Researcher: The target is the DUF306 domain-containing protein from Corynebacterium halotolerans: MAVGAAAGALLLCGCDSPPGEDAPDPEGTWGSREPGHPELTLEADGRAHGTDGCNQFTGSWYLADTEITFVDMTSTLMACENVDDWFADAATATIDDDTMHCFDAAGREIGTLPRQG

The starting binder is a nanobody: QVQLVESGGGLVQAGGSLRLSCAASGSIFSISRPGWYRQAPGKERELVAAIAASGMISYADSVKGRFTISRDNAKNTVYLQMNSLKPEDTAVYYCNFRLRLGGYGYKDYETYWGKGTPVTVSS

Predicted structure:
Amino acid sequence: MAVGAAAGALLLCGCDSPPGEDAPDPEGTWGSREPGHPELTLEADGRAHGTDGCNQFTGSWYLADTEITFVDMTSTLMACENVDDWFADAATATIDDDTMHCFDAAGREIGTLPRQG
Amino acid sequence: QVQLVESGGGLVQAGGSLRLSCAASGSIFSISRPGWYRQAPGKERELVAAIAASGMISYADSVKGRFTISRDNAKNTVYLQMNSLKPEDTAVYYCNFRLRLGGYGYKDYETYWGKGTPVTVSS
């Protein structure tokens, strides 16, 4: 009587993927070392730090499923001419191979960061 | 269109506190970068505090530990709590909203300013 539930009622979405096959690898350094460009370092212990191209920031990160969330971020307050400091608005990110796609709090993609070697 | 309405300024004794508010009209507040600037007579306008849409917070060194910026997206409002006020904090305080309109990296931001709220700190 519950047998059909065990087999067919594993009502898991048929889209389950083994975590190990496509698990993101967020640790490391992303972006560019060139002045005026964002550079982000994600540490294994959950610390985040870097620059948005103008200001230095520190904070934390965590991964849930395939989504990286940035939390408790603070930065310096410098004025920089001709710098697009878009990373300051990044709330979440996802990783596609060697590219981090960054999103604002409304879910709009606002930029990308390449993985540094 | 975004319209900004500041409130909360006034005259206060040194050591006192004020809370500034800046309410925005329109639906774009949640993706904006609210900030507070101030300008004393004869001086350049300076950025005092900012809070990005992500929640990332920044303060000028001169106000760290005394001022606190916060935002309430449900009320489309940014606040500046100013404690331990000093005479050198006397200025007109302006709220500012910076809004990124496009996608990637090189698009200009639209900037919106309030009309300012004066703060006078007497010794």

Where do they meet?

Modeller: All structures and binding effects here are computed predictions, not laboratory measurements. Numbering is sequential along each chain, with no antibody scheme.

The target offers an acidic patch, where binder Arg33 in CDR1 forms salt bridges with Asp85 and Asp89. In CDR3, Arg98 pairs with target Asp85, Arg100 pairs with target Asp84, and Tyr104 lies against target Ile110. In CDR2, Ile57 makes backbone hydrogen bonds with target Met73 and Ser75, while Met56 nestles among target Phe57, Met73, Thr74, Ser75 and Ala88.

Researcher: Each variant makes swaps in the best binder so far, the parent. Does p.Arg100Lys with p.Tyr106His give the target a stronger partner?

Modeller: No, a roughly equivalent one is predicted, so the parent stays. In CDR3, Lys100 keeps the salt bridge to target Asp84 but gives up arginine's contacts with target Trp86 and Arg108. His106 only grazes target Asp84, as tyrosine does. Positive charge may be what matters at position 100.

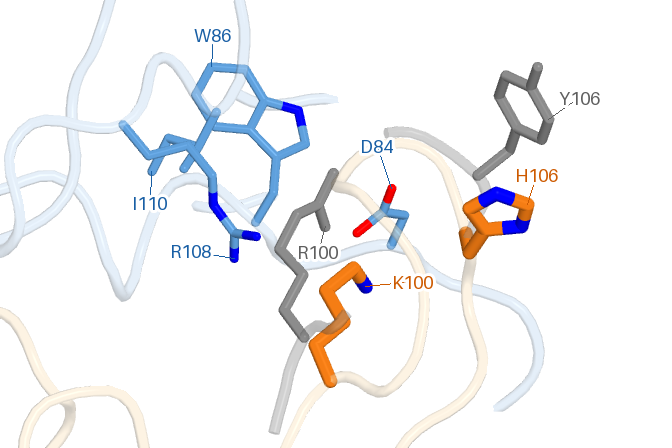
Swaps p.Arg100Lys and p.Tyr106His near target Asp84, Trp86 and Arg108, with old side chains gray, new ones orange and target residues blue. Each close-up shows one of several predicted models, with close polar atoms joined by dashes; the text goes by what most predictions agree on, which may be fewer bonds.

Researcher: Describe the change in predicted affinity from p.Ala52Lys with p.Ser54Ala.

Modeller: Predicted affinity falls sharply, and the binder has no reliable placement. In the parent's CDR2, Ala52 skims target Ala88 and Asp89, and Ser54 hydrogen-bonds to that Ala88's backbone. Alanine lacks serine's hydroxyl and lysine adds bulk, but neither swap can be singled out.

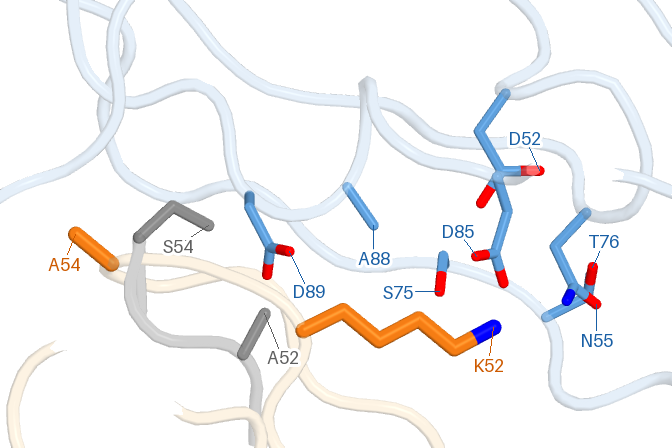
Swaps p.Ser54Ala and p.Ala52Lys, laid onto the parent's pose, near target Asp85, Ala88 and Asp89.

Researcher: Is p.Ser54Arg with p.Arg98Tyr an upgrade for binding?

Modeller: No, it's a large predicted downgrade, with no dependable pose. Tyrosine cannot keep Arg98's salt bridge to target Asp85, and arginine may be too long for Ser54's place against target Asp89, Ala90 and Ala91.

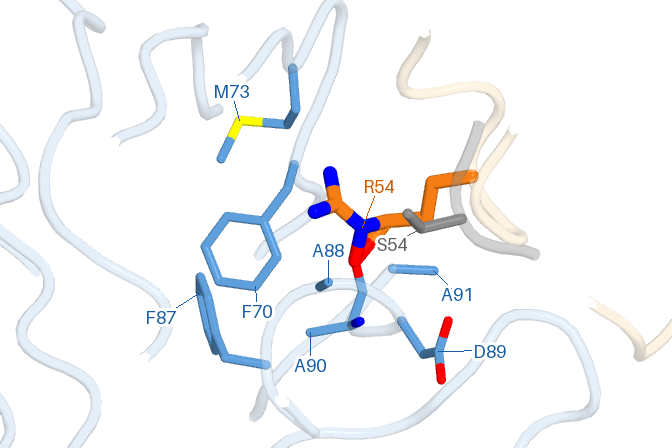
Swap p.Ser54Arg near target Ala88, Asp89, Ala90 and Ala91.

Researcher: What is the expected affinity change for p.Arg33Glu, p.Ala52Ile, p.Ser54Asn and p.Gly55His together?

Modeller: A large expected decrease, and the docking is uncertain. Glu33 puts a negative charge where arginine pairs with target Asp85 and Asp89, so repulsion is plausible. The three CDR2 swaps also add bulk near target Met73 and Ala88.

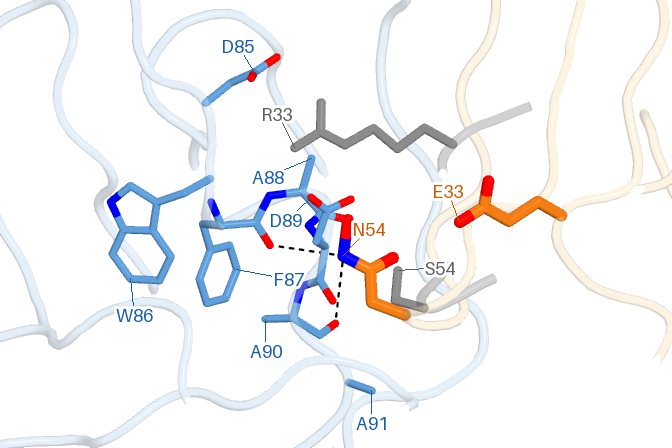
Swaps p.Ser54Asn and p.Arg33Glu near target Asp85, Ala88 and Asp89.

Researcher: Would the variant with p.Ala52Lys, p.Ser54Ala, p.Ile57Ser and p.Asp108Glu bind weaker than the parent, or stronger?

Modeller: Stronger, by prediction, and it becomes the parent. Lys52 now rests on target Ala88. Ala54 loses serine's hydrogen bond but stays against target Asp89 and Ala91. Binder Ala53 gains packing and a backbone hydrogen bond with target Asp89, while Arg33 loses its packing there. Ser57 keeps the backbone pairing, and Glu108 in CDR3 makes no lasting contact. The first two swaps fare badly as a pair, so one or both of the others apparently change how they are accommodated.

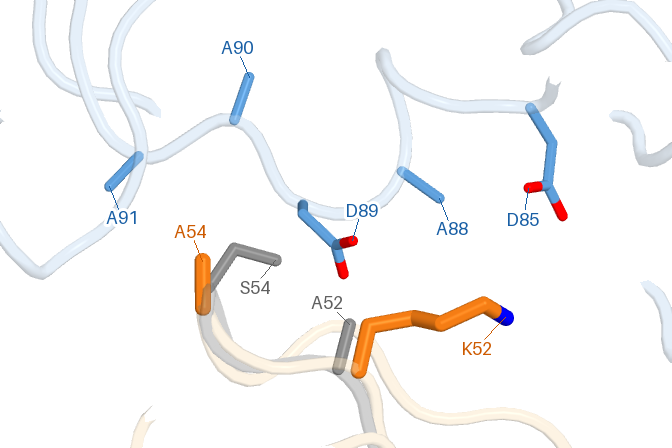
Swaps p.Ser54Ala and p.Ala52Lys near target Ala88, Asp89 and Ala91.

Researcher: Does p.Met56Phe with p.Tyr59Ser give the target a stronger partner?

Modeller: No, a much weaker one is predicted, without a trustworthy pose. Flexible Met56 fits among target Phe57, Met73 and Ala88, where a rigid ring may not. Tyr59, also in CDR2, only brushes target Leu77, though its loss could contribute.

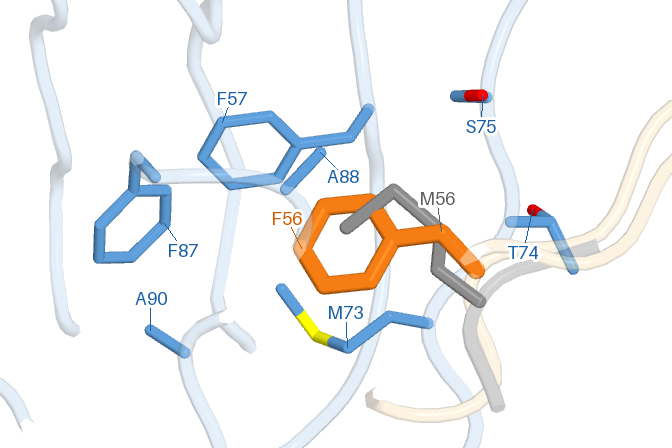
Swap p.Met56Phe near target Phe57, Met73 and Ala88.

Researcher: How does predicted affinity change with p.Ala50Pro, p.Gly55Ser, p.Tyr104Pro and p.Tyr109Phe?

Modeller: Predicted affinity falls steeply, and no clear binding arrangement emerges. Proline removes the Tyr104 ring that lies on target Ile110, while the other three positions have only glancing contacts in the parent. Two prolines could also distort the backbone of CDR2 and CDR3.

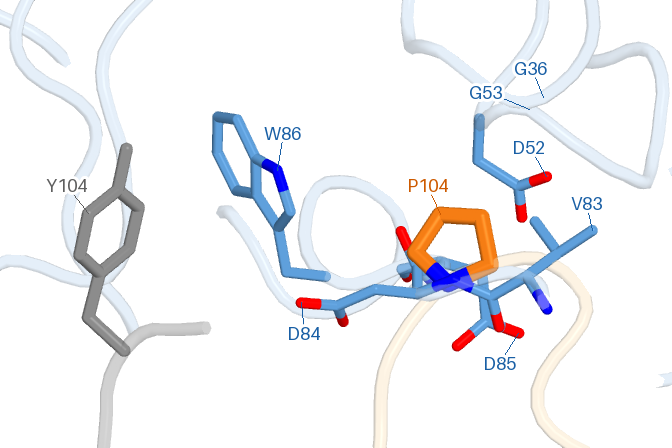
Swap p.Tyr104Pro, laid onto the parent's pose, near target Asp84, Asp85 and Trp86.

Researcher: Is p.Ala54Ser with p.Met56Phe an upgrade over the parent?

Modeller: No, it's a major modelled downgrade, with the pose unresolved. Both Phe56 variants fare badly, suggesting that the hollow by target Phe57 prefers methionine. That swap is accompanied both times, however, and restoring serine beside target Asp89 may carry its own cost.

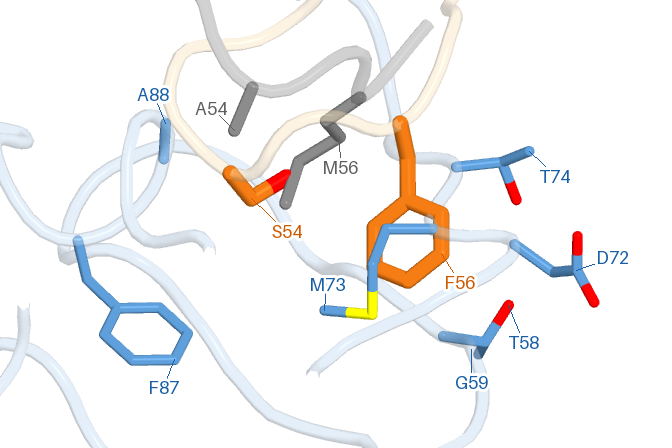
Swaps p.Met56Phe and p.Ala54Ser, laid onto the parent's pose, near target Met73, Thr74 and Ala88.

Researcher: What affinity change is expected for p.Ser58Asp with p.Lys107Trp?

Modeller: A large decrease is expected, with no reliable placement. Ser58 in CDR2 sits against target Ser75 and Leu77, and a carboxylate may be poorly tolerated beside leucine. Lys107 in CDR3 lies on target Asp84, so tryptophan also removes a positive charge from acidic surroundings.

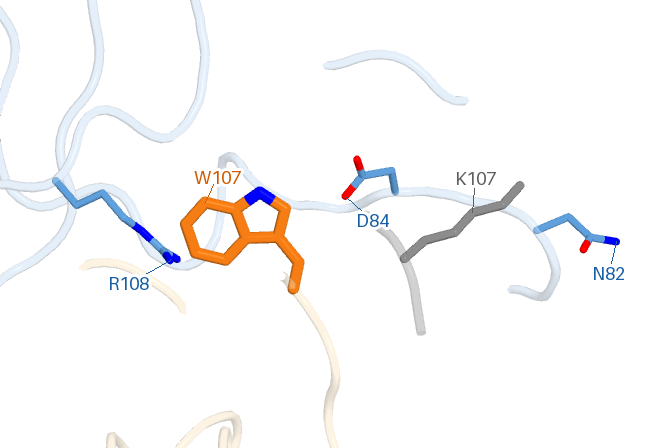
Swap p.Lys107Trp, laid onto the parent's pose, near target Asn82, Asp84 and Arg108.

Researcher: Would p.Arg100Gly with p.Tyr104Leu bind weaker or stronger?

Modeller: Much weaker, the prediction says. Gly100 loses the salt bridge to target Asp84 and has no steady contact, whereas Leu104 still reaches target Ile110. Since lysine at 100 is tolerated, the missing charge is a plausible cause, although glycine's flexibility or the lost aromatic ring may also count.

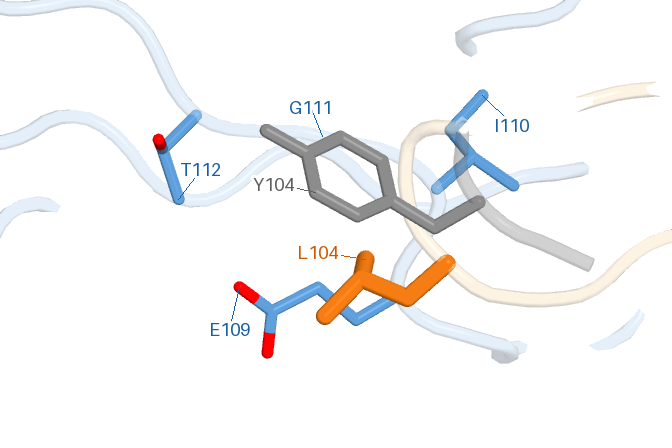
Swap p.Tyr104Leu near target Ile110, Gly111 and Thr112.

Researcher: Does p.Ile31Arg with p.Tyr59Lys give the target a stronger partner?

Modeller: Yes, a stronger one is predicted, and it becomes the parent. Ile31 in CDR1 has no steady contact, but Arg31 lies against target Arg108 despite their like charges. Lys59, like tyrosine, just grazes target Leu77. Elsewhere, binder Tyr104 gains contact with target Trp86, and Gly105 gains a backbone hydrogen bond to target Asp84. Both swaps add positive charge, which may suit this acidic site.

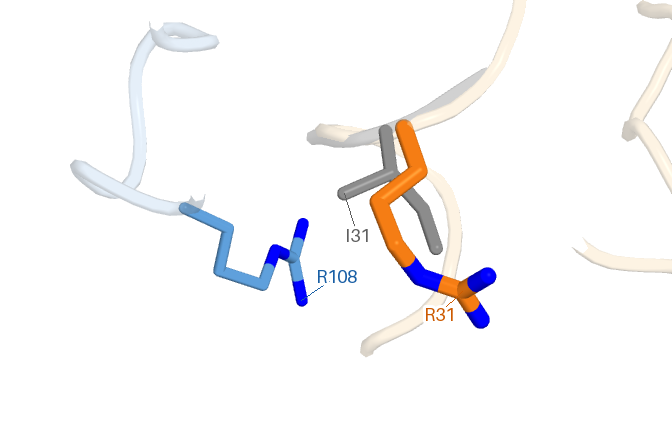
Swap p.Ile31Arg near target Arg108.

Researcher: Describe the change in predicted affinity from p.Lys52Leu with p.Ser57Gln.

Modeller: Predicted affinity drops a long way, and the pose is uncertain. Leucine removes the charge of Lys52, which rests on target Ala88 beside the acidic patch. Ser57 pairs with target Met73 and Ser75 through its backbone, so any harm from the longer glutamine may be indirect.

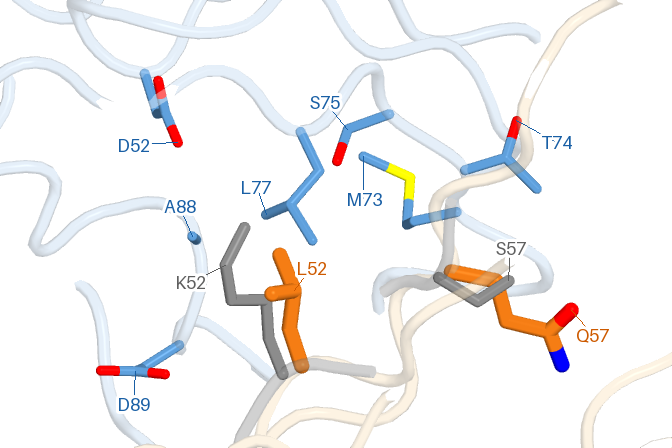
Swaps p.Ser57Gln and p.Lys52Leu near target Met73, Ser75 and Ala88.

Researcher: Is p.Ala54Ser with p.Ser57Ile, restoring two starting residues, an upgrade?

Modeller: No, it's a large predicted downgrade. Ser54 regains its hydrogen bond to the backbone of target Ala88 and touches target Ala90 instead of Ala91, while Ile57 keeps the backbone pairing. These contacts don't explain the loss, but a regained hydrogen bond evidently guarantees nothing.

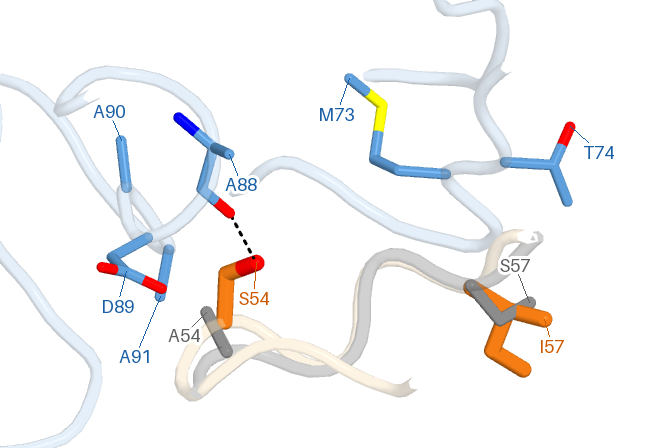
Swaps p.Ala54Ser and p.Ser57Ile near target Met73, Ala88 and Asp89.

Researcher: What is the expected affinity change for p.Ala50Ile, p.Lys52His, p.Ala54Trp and p.Gly105Tyr?

Modeller: A large expected decrease, with no convincing pose. Three small residues become bulky, and position 52 loses most of its charge. Crowding is plausible where Ala54 meets target Asp89 and Ala91, or where Gly105 bonds to target Asp84.

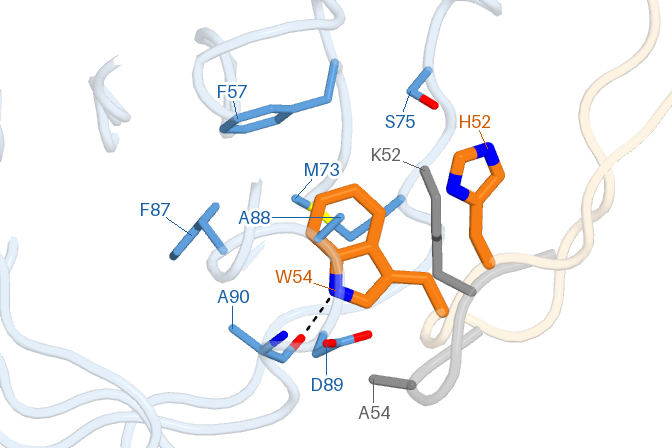
Swaps p.Ala54Trp and p.Lys52His near target Ala88, Asp89 and Ala90.

Researcher: Would p.Arg31Lys with p.Gly105Pro bind weaker than the parent, or stronger?

Modeller: Weaker, as modelled. Lys31 meets target Arg108 much as arginine does. Pro105 loses glycine's backbone hydrogen bond to target Asp84, and binder Arg100 loses a salt bridge to target Asp85. Proline has no amide hydrogen and restricts the backbone, making it the likelier cause, though it isn't isolated.

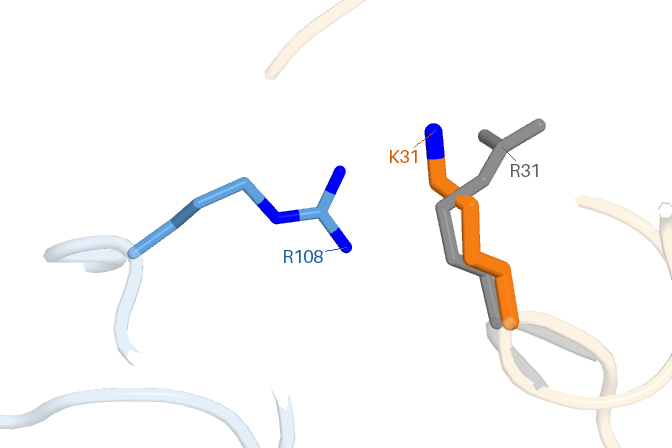
Swap p.Arg31Lys near target Arg108.

Researcher: Do p.Ala50Val, p.Gly55Asn, p.Ser57Asn and p.Lys107His give the target a stronger partner?

Modeller: No, a far weaker one is predicted, and its placement is unreliable. Three CDR2 residues grow beside target Met73, Ser75 and Leu77, which might disturb the backbone pairing. Histidine also largely removes the charge of Lys107, which touches target Val83 in the parent.

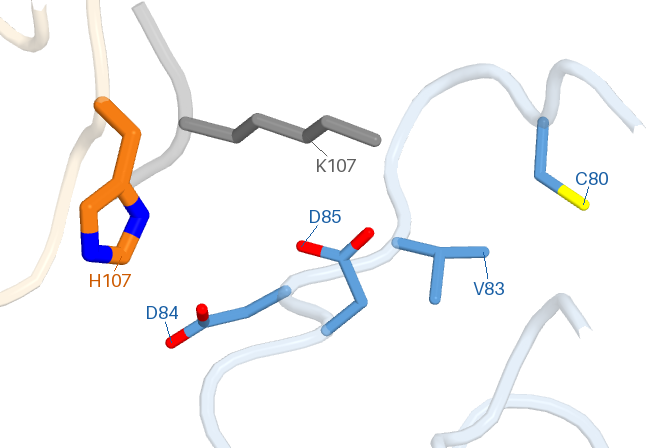
Swap p.Lys107His, laid onto the parent's pose, near target Val83, Asp84 and Asp85.

Researcher: What happens to predicted affinity with p.Arg31Leu and p.Ala53Tyr?

Modeller: Predicted affinity falls heavily, with no settled pose. Ala53 sits close enough to target Asp89 for a backbone hydrogen bond, so tyrosine may not fit. Leucine also replaces the charged side chain resting on target Arg108.

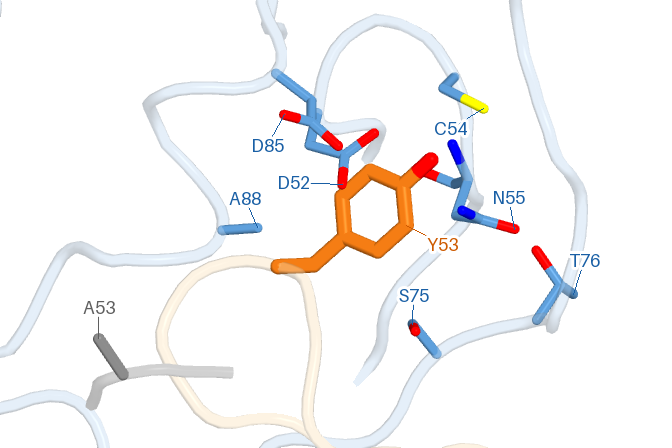
Swap p.Ala53Tyr, laid onto the parent's pose, near target Ser75, Asp85 and Ala88.

Researcher: Is p.Ser58Ala with p.Tyr106Phe an upgrade for binding?

Modeller: Yes, it's a predicted upgrade, and both swaps carry forward. Each removes a hydroxyl. Ala58 stays against target Leu77 and Phe106 still only skims target Asp84, so the contacts don't explain the gain. A nonpolar methyl may simply suit leucine better.

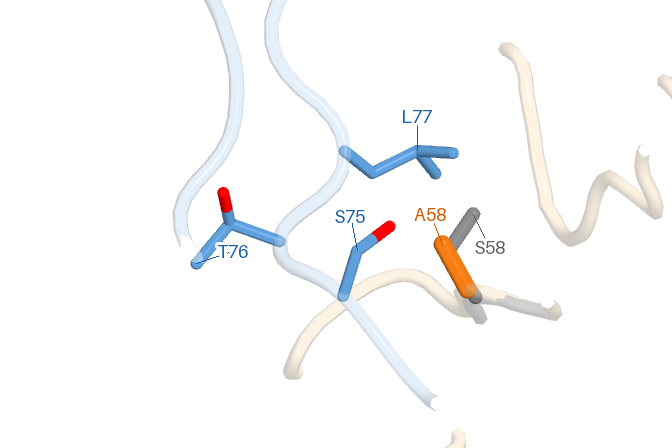
Swap p.Ser58Ala near target Ser75, Thr76 and Leu77.

Researcher: Which design is best overall?

Modeller: That one, predicted to bind far better than the start, with a confidently modelled interface. It carries p.Ile31Arg, p.Ala52Lys, p.Ser54Ala, p.Ile57Ser, p.Ser58Ala, p.Tyr59Lys, p.Tyr106Phe and p.Asp108Glu.

Its sequence is: QVQLVESGGGLVQAGGSLRLSCAASGSIFSRSRPGWYRQAPGKERELVAAIKAAGMSAKADSVKGRFTISRDNAKNTVYLQMNSLKPEDTAVYYCNFRLRLGGYGFKEYETYWGKGTPVTVSS

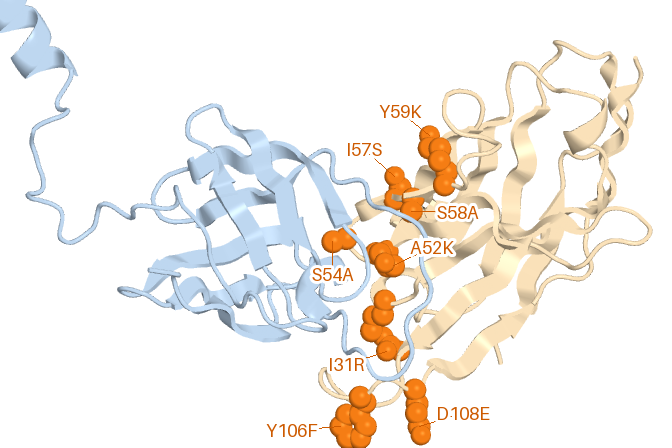
The whole final complex, with the target pale blue, the binder pale orange and side chains that differ from the start as orange spheres.

Researcher: What does this target want from a binder?

Modeller: The predictions favor positive side chains facing target Asp84, Asp85 and Asp89. Binder Arg33 and Arg100 supply the salt bridges, with Lys52 and Lys107 nearby. In CDR2, they favor flexible Met56 against target Phe57 and Met73, surrounded by small residues: Ala53 and Ala54 at target Asp89, Ser57 pairing backbones with target Met73 and Ser75, and Ala58 joining framework Leu47 on target Leu77. In CDR3, they favor aromatic Tyr104 on target Trp86 and Ile110, and Gly105 bonding through its backbone to target Asp84.

They disfavor variants that strip positive charge from the acidic patch, enlarge the small CDR2 residues or put proline into the binding loops. Because the swaps come in groups, each preference is an inference, and the same swap can fare differently with different neighbours.